The starting design is an 84-residue minibinder that lays its first helix across a helical face of a winged helix-turn-helix domain-containing protein from Clostridium.

Target sequence: MTEYTTEQLQNIAKNLALVNSRAASILTVLEENKGIKHGQIFTEANLSKFVTDKIITAFLVCGFIEKDIDGQNLSYVLTQNGRNFLKLEIERGNR

Starting design: SNNRIRASLDGMIIEIDLDKGEVRVFNENGEEIKDEELLLDVRAIAPGLILLYPEEKTERTFDMIIGGKTKKATVEFEDEDDDQ

Backbone model:
């Protein structure tokens, strides 16, 4: 998938913040908890399962994450676009 | 079924397949647009569409970068054929 520009990533961040300011935390959960099963993500993110599943779908569609299927286990890995976005979010969240 | 979002933007139709995570865009003549730069811009606004869809089926405005300028894109969510 083609990489987003920094400006495009910033616009995605603005649009996400208008809707759900906690959405980027899902990427942090996935990066810090590699291999976490889909059904357990909402617990680590401290968000409802409904909201978490919608955020996962949003990140699949915009290309920040990919499915990682190992037998019966479904987990997610960050793409380069996902890592680029998370890096920008961490830089903004650091004073 | 309810696994698809359909929205209109400036005469274009945006379809998001929630099960497959796929985005397709069609012009006013029903022809699929395959311009990669446009598709990347649509993917950039798709998270907002997905996060709002089940809760708000009304007109919504998003910021979109076109030609290096931020423009407000107005999107109206459309229901699929429904079962009542």
């Amino acid at each position: 998938m083609t990489e987003y520009t920094t400006e495009q990533l910033q616009n995605i961040a603005k649009n996400l913040a208008l809707v759900n300011s906690r959405a980027a935390s899902i990427l942090t959960v996935l990066e810090e908890n590699k291999g976490i099963k889909h059904g357990q993500i909402f617990t680590e993110a401290n968000l409802s399962k409904f909201v978490t599943d919608k955020i996962i779908t949003a990140f699949l569609v915009c290309g920040f994450i990919e499915k990682d299927i190992d037998g019966q286990n479904l987990s997610y890995v960050l793409t380069q676009n996902g890592r680029n976005f998370l890096k920008l979010e961490i830089e903004r969240g650091n004073r | 079924s309810n696994n698809r979002i359909r929205a209109s933007l400036d005469g274009m139709i945006i379809e998001i397949d929630l099960d497959k995570g796929e985005v397709r865009v069609f012009n006013e003549n029903g022809e699929e647009i395959k311009d990669e730069e446009l598709l990347l811009d649509v993917r950039a606004i798709a998270p907002g569409l997905i996060l709002l869809y089940p809760e708000e089926k009304t007109e919504r405005t998003f910021d979109m970068i076109i030609g290096g300028k931020t423009k407000k894109a107005t999107v109206e969510f459309e229901d699929e054929d429904d079962d009542q």

Along that helix, binder L40, A44, P47, I50, L51 and L52 meet a largely nonpolar surface that includes target Y4, I12, L16, V19, A58 and V61. Binder I16 and L18 flank the helix on one side, and I65, in the fourth strand, on the other. All structures here are computer models, and the effects on binding are predicted from them rather than measured. Each step is compared with the working design, the best so far, and substitutions always refer to the binder.

Problem: In the helix, E36 grazes target T2, while I50 rests on target T57, A58 and V61. Tell me if E36S+I50A compromises predicted binding.

Solution: Yes, severely, and the model no longer places the binder with confidence. Alanine probably leaves a hollow where isoleucine covered the target, though the serine may share the blame. We keep the starting design.

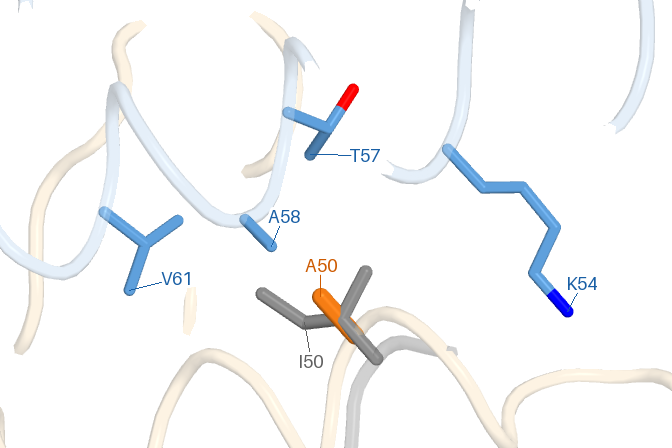
I50A beside target K54, T57, A58 and V61, with the old side chain gray, the new one orange and target residues blue. Each close-up shows one of several predicted models, with close polar atoms joined by dashes; the discussion ignores those that don't recur across predictions.

Problem: Binder P54 sits in a loop, with no lasting target contact. Does P54K leave binding intact?

Solution: No, predicted binding is badly impaired, and no reliable pose emerges. Proline may hold the loop in shape, or the added lysine may repel the target's own K54. We keep proline.

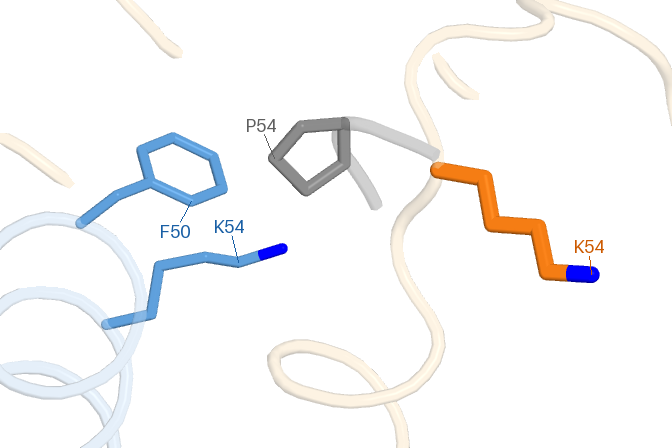
P54K with target F50 and K54.

Problem: E22, in the third strand, makes no regular target contact, while L40, in the helix, leans on target T2 and Y4. Does E22T+L40A improve binding to the target?

Solution: Yes, the prediction improves, and this becomes the working design. T22 stays clear, and A40 only brushes target Y4 and Q8. Binder A44 leaves target I12 and gains a backbone hydrogen bond with target N15, binder R43 meets target Y4, and binder E55 forms a salt bridge with target K54. A smaller residue at 40 may let the helix settle differently, but neither substitution is tested alone.

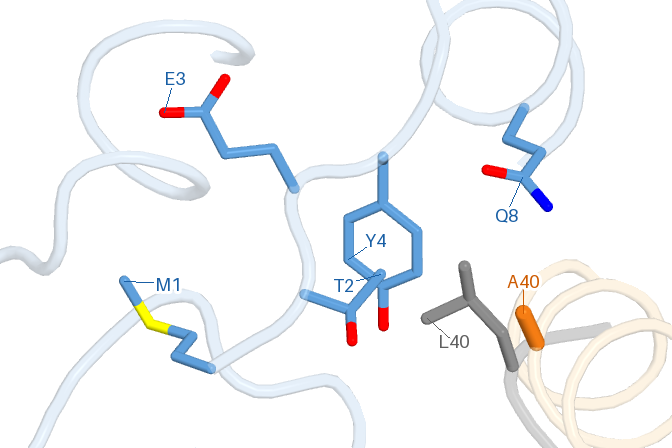
L40A with target M1, T2, E3, Y4 and Q8.

Problem: Loop residue E55 touches target F50 and pairs with target K54. Strand residue D63 lies against target N11, forms a salt bridge with target K14 and has a backbone hydrogen bond with target N15. Would the E55D+D63E variant hurt the binder's grip?

Solution: Yes, it is expected to weaken binding, so we drop it. D55 loses steady contact, and E63 only skims its former partners. Both charges are preserved, yet both salt bridges vanish, which suggests that side-chain length matters.

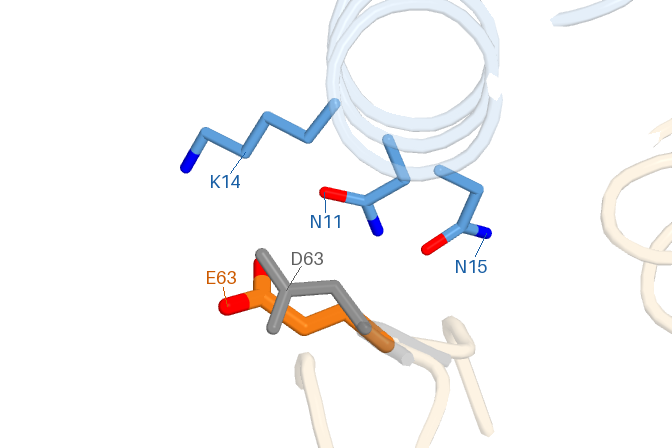
D63E with target N11, K14 and N15.

Problem: D79 lies in a loop near the binder's C-terminus, away from the target. Tell me if D79S compromises binding.

Solution: Yes, the prediction is worse, and D79 stays. Serine makes no contact either, but binder E55 loses its salt bridge and binder F62 comes off target V19. The contacts do not explain how so remote a change does this.

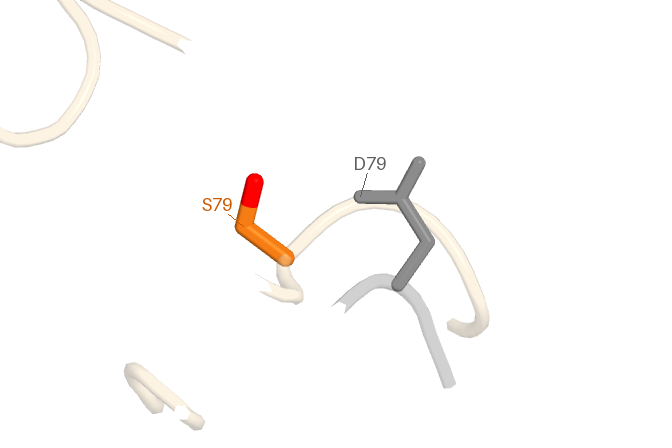
D79S, with the old binder laid onto the new pose and no target residue near enough to draw.

Problem: Y53, just past the helix, has a backbone hydrogen bond with target K54. Does Y53F leave binding intact?

Solution: No, it impairs modelled binding and is set aside. The backbone bond survives, but the salt bridge from binder E55 to target K54 does not. The tyrosine hydroxyl may help position the loop.

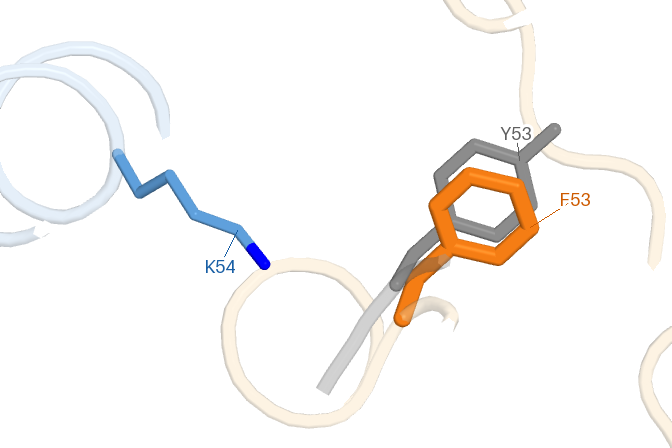
Y53F with target K54.

Problem: E37, early in the helix, has no consistent partner on the target. Does E37N improve binding?

Solution: No, it makes predicted binding worse, so we keep glutamate. N37 grazes target Q8, binder I50 slips off target T57, and binder E55 loses its salt bridge. Asparagine favors helices less than glutamate does, which might contribute.

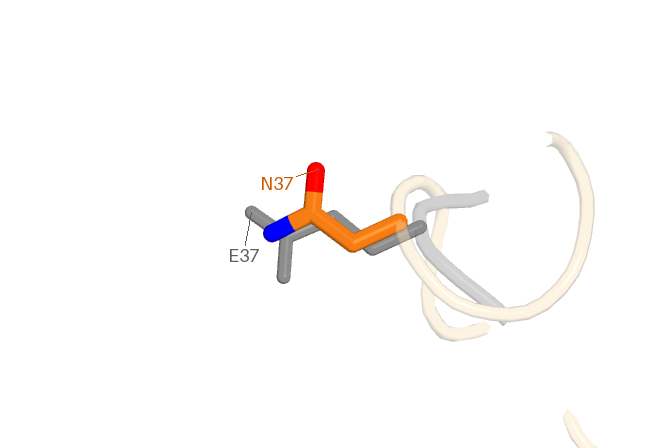
E37N, with no target residue near enough to draw.

Problem: In the helix, D41 hydrogen-bonds to target Q8, and G48 scarcely reaches target L16 and V19. In the fourth strand, F62 covers target N15 and V19. Would the D41A+G48L+F62L variant hurt the binder's grip?

Solution: No, it is predicted to improve it greatly, and it becomes the working design. A41 and L62 make no steady contact, while L48 takes over the packing against target N15 and V19. Binder A44 returns to target I12, and binder D63 gains a backbone hydrogen bond with target N11. Leucine plausibly fills the gap above glycine and steadies the helix, with the smaller residue at 62 making room, but this step cannot divide the credit.

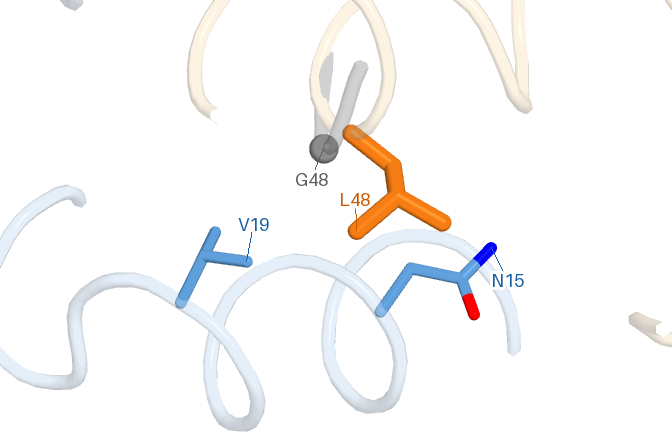
G48L with target N15 and V19.

Problem: D63 now combines that backbone bond to target N11 with its salt bridge to target K14. Tell me if D63N compromises binding.

Solution: Yes, predicted binding falls sharply, and D63 stays. Asparagine has nearly the same shape but no charge, and it holds no steady contact. Since the longer glutamate also lost the salt bridge, this site seems to want both the charge and the reach of aspartate.

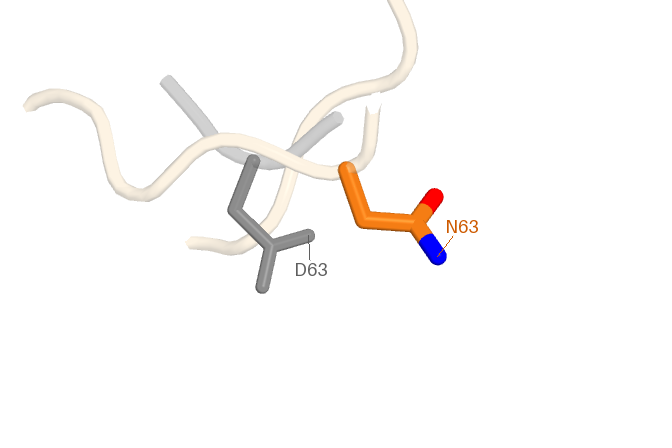
D63N, with the old binder laid onto the new pose and no target residue near enough to draw.

Problem: A44, in the middle of the helix, sits against target I12. Does A44S leave binding intact?

Solution: Yes, the prediction is essentially untouched. Serine contacts target Y4 and I12, and binder I65 gains a backbone hydrogen bond with target Q8. Serine is probably small enough to fit much as alanine does. With no clear gain, we keep A44.

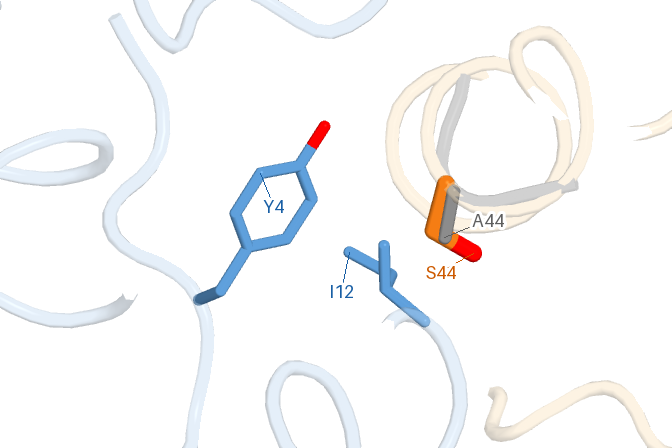
A44S with target Y4 and I12.

Problem: I16, in the second strand, rests on target V61. Does I16F improve binding to the target?

Solution: Yes, computed binding improves, and F16 joins the working design. The ring keeps the contact with target V61, which binder A46 now also reaches. Binder D19 gains a backbone hydrogen bond with target K67, while binder I50 leaves target T57. The larger side chain likely encloses the target's valine more fully.

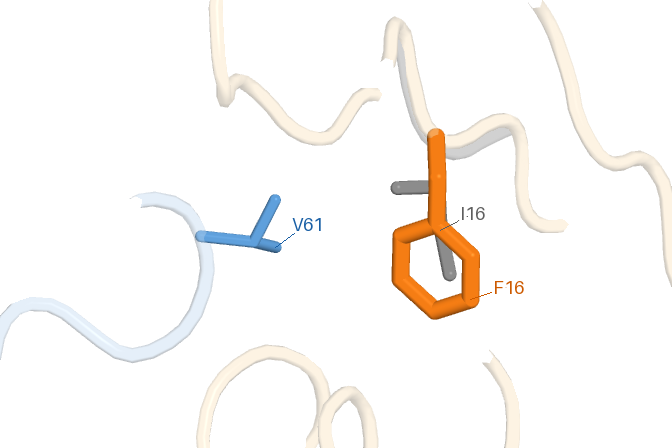
I16F with target V61.

Problem: I45, in the helix, brushes target N15, E55 pairs with target K54, and A73, in the fifth strand, has no regular target contact. Would the I45V+E55D+A73V variant hurt the binder's grip?

Solution: Yes, it should weaken binding according to the model, so we discard it. V45 still brushes target N15 and V73 stays clear, but D55 loses the salt bridge. Aspartate's shorter reach is the visible suspect, although either valine could disturb the binder's own packing.

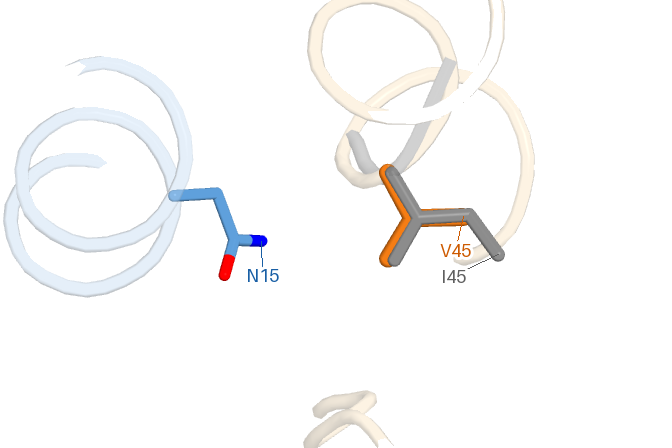
I45V with target N15.

Problem: I65 lies against target E7, Q8 and N11, with a backbone hydrogen bond to target Q8. Tell me if I65L compromises binding.

Solution: Yes, the predicted loss is large, and I65 stays. Leucine still touches target E7 and Q8, but gives up target N11 and the hydrogen bond. Neighboring binder D63 loses its bond to target N11 too. Isoleucine branches close to the backbone and suits a strand, so it probably keeps this edge aligned.

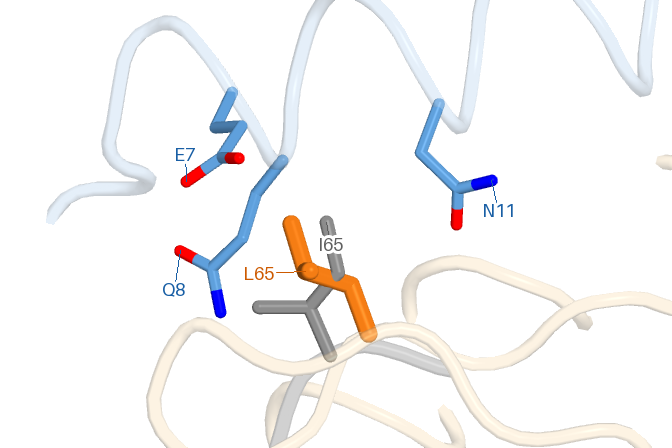
I65L with target E7, Q8 and N11.

Problem: Y53 and E55 both hold target K54, by a backbone hydrogen bond and a salt bridge respectively. Does Y53F+E55D leave binding intact?

Solution: No, it greatly impairs predicted binding and is rejected. F53 keeps the backbone bond, while D55 again loses steady contact. Y53F was unfavorable alone in an earlier design, so both substitutions may contribute.

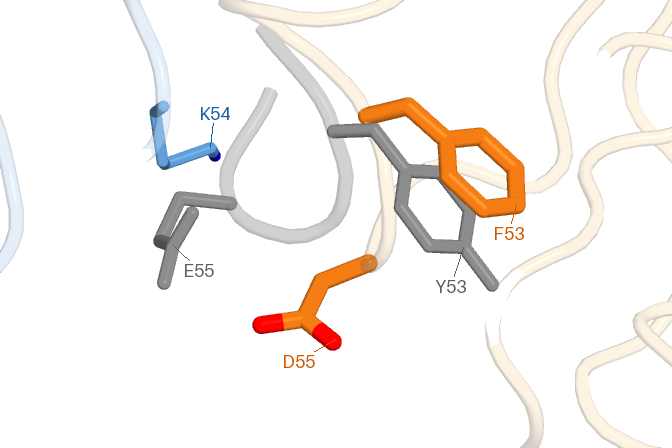
Y53F+E55D with target K54.

Problem: F16 covers target V61, loop residue L18 touches target T57, and P47, in the helix, nestles against target L16, A58 and C62. Does F16R+L18A+P47A improve binding?

Solution: No, the prediction becomes far worse, with no trustworthy pose, and we discard the variant. Placing a charge beside a nonpolar patch while trimming two packing residues probably undermines the center of the interface. Their separate costs are unknown.

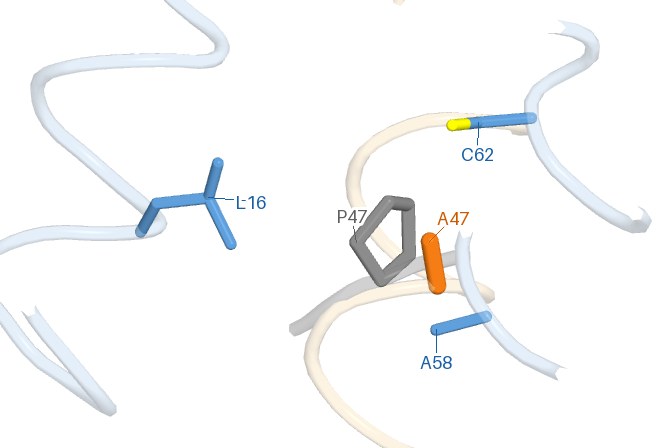
P47A with target L16, A58 and C62.

Problem: S8, in the first strand, makes no steady target contact. A44 now touches target Y4 and I12, and L48 covers target N15 and V19. Would the S8F+A44S+L48G variant hurt the binder's grip?

Solution: Yes, it is expected to weaken binding greatly, so the working design stands. F8 stays off the target and S44 keeps alanine's partners, but G48 only grazes target V19. Since A44S was neutral earlier, suspicion falls on the other two, especially the loss of leucine.

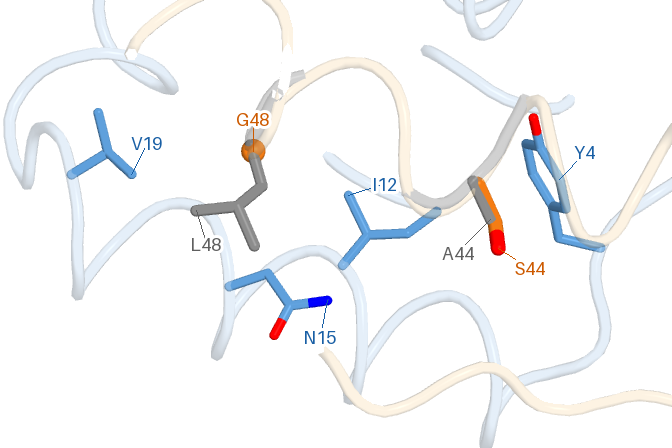
A44S+L48G with target Y4, I12, N15 and V19.

Problem: E55 pairs with target K54, while T58, in the same loop, has no lasting target contact. Tell me if E55D+T58E compromises binding.

Solution: Yes, modelled binding is much weaker, and we keep neither. Neither new acid holds on to the target, and binder D63 loses its bonds to target N11 and K14. Aspartate at 55 again appears too short, though it is never tested by itself.

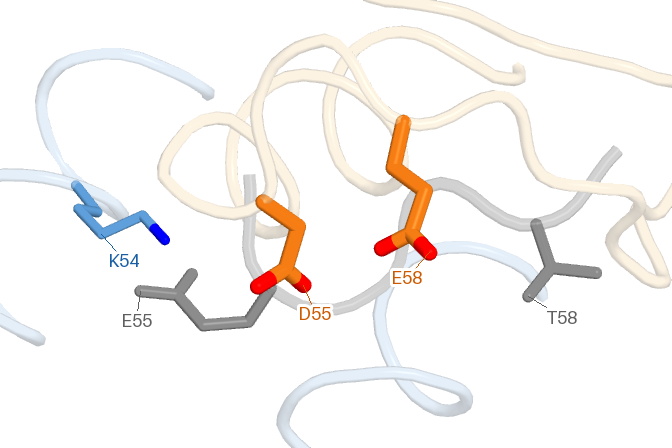
E55D+T58E with target K54.

Problem: Take S8, off the interface, and L48, against target N15 and V19, this time leaving A44 in place. Does S8F+L48G leave binding intact?

Solution: No, predicted binding is again badly impaired, and the pair is dropped. F8 makes no contact, and G48 hardly reaches target N15 and V19. The loss therefore does not require A44S. An emptied space at 48 is the likeliest cause, but F8 could also disturb the fold.

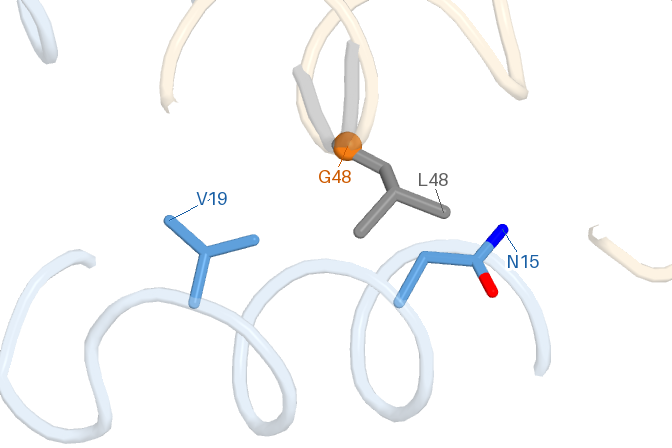
L48G with target N15 and V19.

Problem: R43, in the helix, currently lies against target M1. Does R43L improve binding to the target?

Solution: No, it makes predicted binding far worse, and R43 stays. Leucine packs against target Y4 and V61, but binder A46 loses target V61, binder P47 loses target A58, and binder L48 loses target N15. The new contacts seem to come at the price of shifting the helix from its seat.

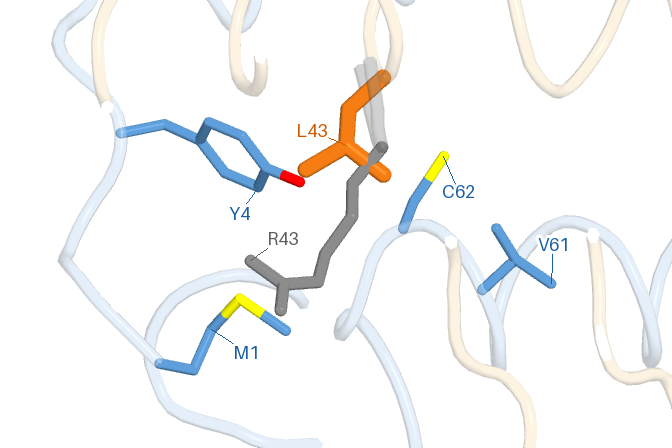
R43L with target M1, Y4, V61 and C62.

The best design overall carries I16F+E22T+L40A+D41A+G48L+F62L. It is predicted to bind far better than the starting design, with a confidently modelled interface.

Final design: SNNRIRASLDGMIIEFDLDKGTVRVFNENGEEIKDEELLAAVRAIAPLLILLYPEEKTERTLDMIIGGKTKKATVEFEDEDDDQ

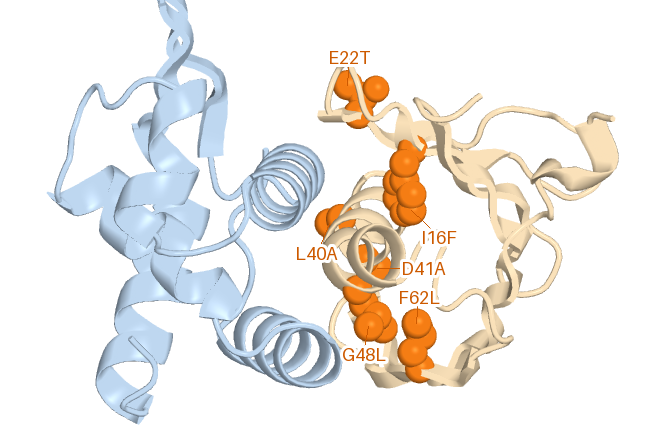
The final complex, with the target pale blue, the binder pale orange and side chains that differ from the start as orange spheres.

So what does this target want from a binder? The predictions favor a close-fitting nonpolar center. Binder F16 and I50 cover target V61, P47 sits against target L16, A58 and C62, and L48, L51 and L52 gather around target V19. Position 44 accepts a small residue, alanine or serine. Alanine at 40 and 41 and leucine at 62 belong to favored combinations, though their individual worth is unknown.

Around that center, the predictions favor exact reach and shape: aspartate at 63 for target K14, glutamate at 55 for target K54, and isoleucine at 65 against target E7, Q8 and N11, with R43, Y53 and P54 retained. They argue against hollowing out the center, removing the charge at 63 or changing the length of either acid. They also counsel care with swaps that look harmless, since isoleucine to leucine, tyrosine to phenylalanine and even changes away from the interface all lower predicted binding here.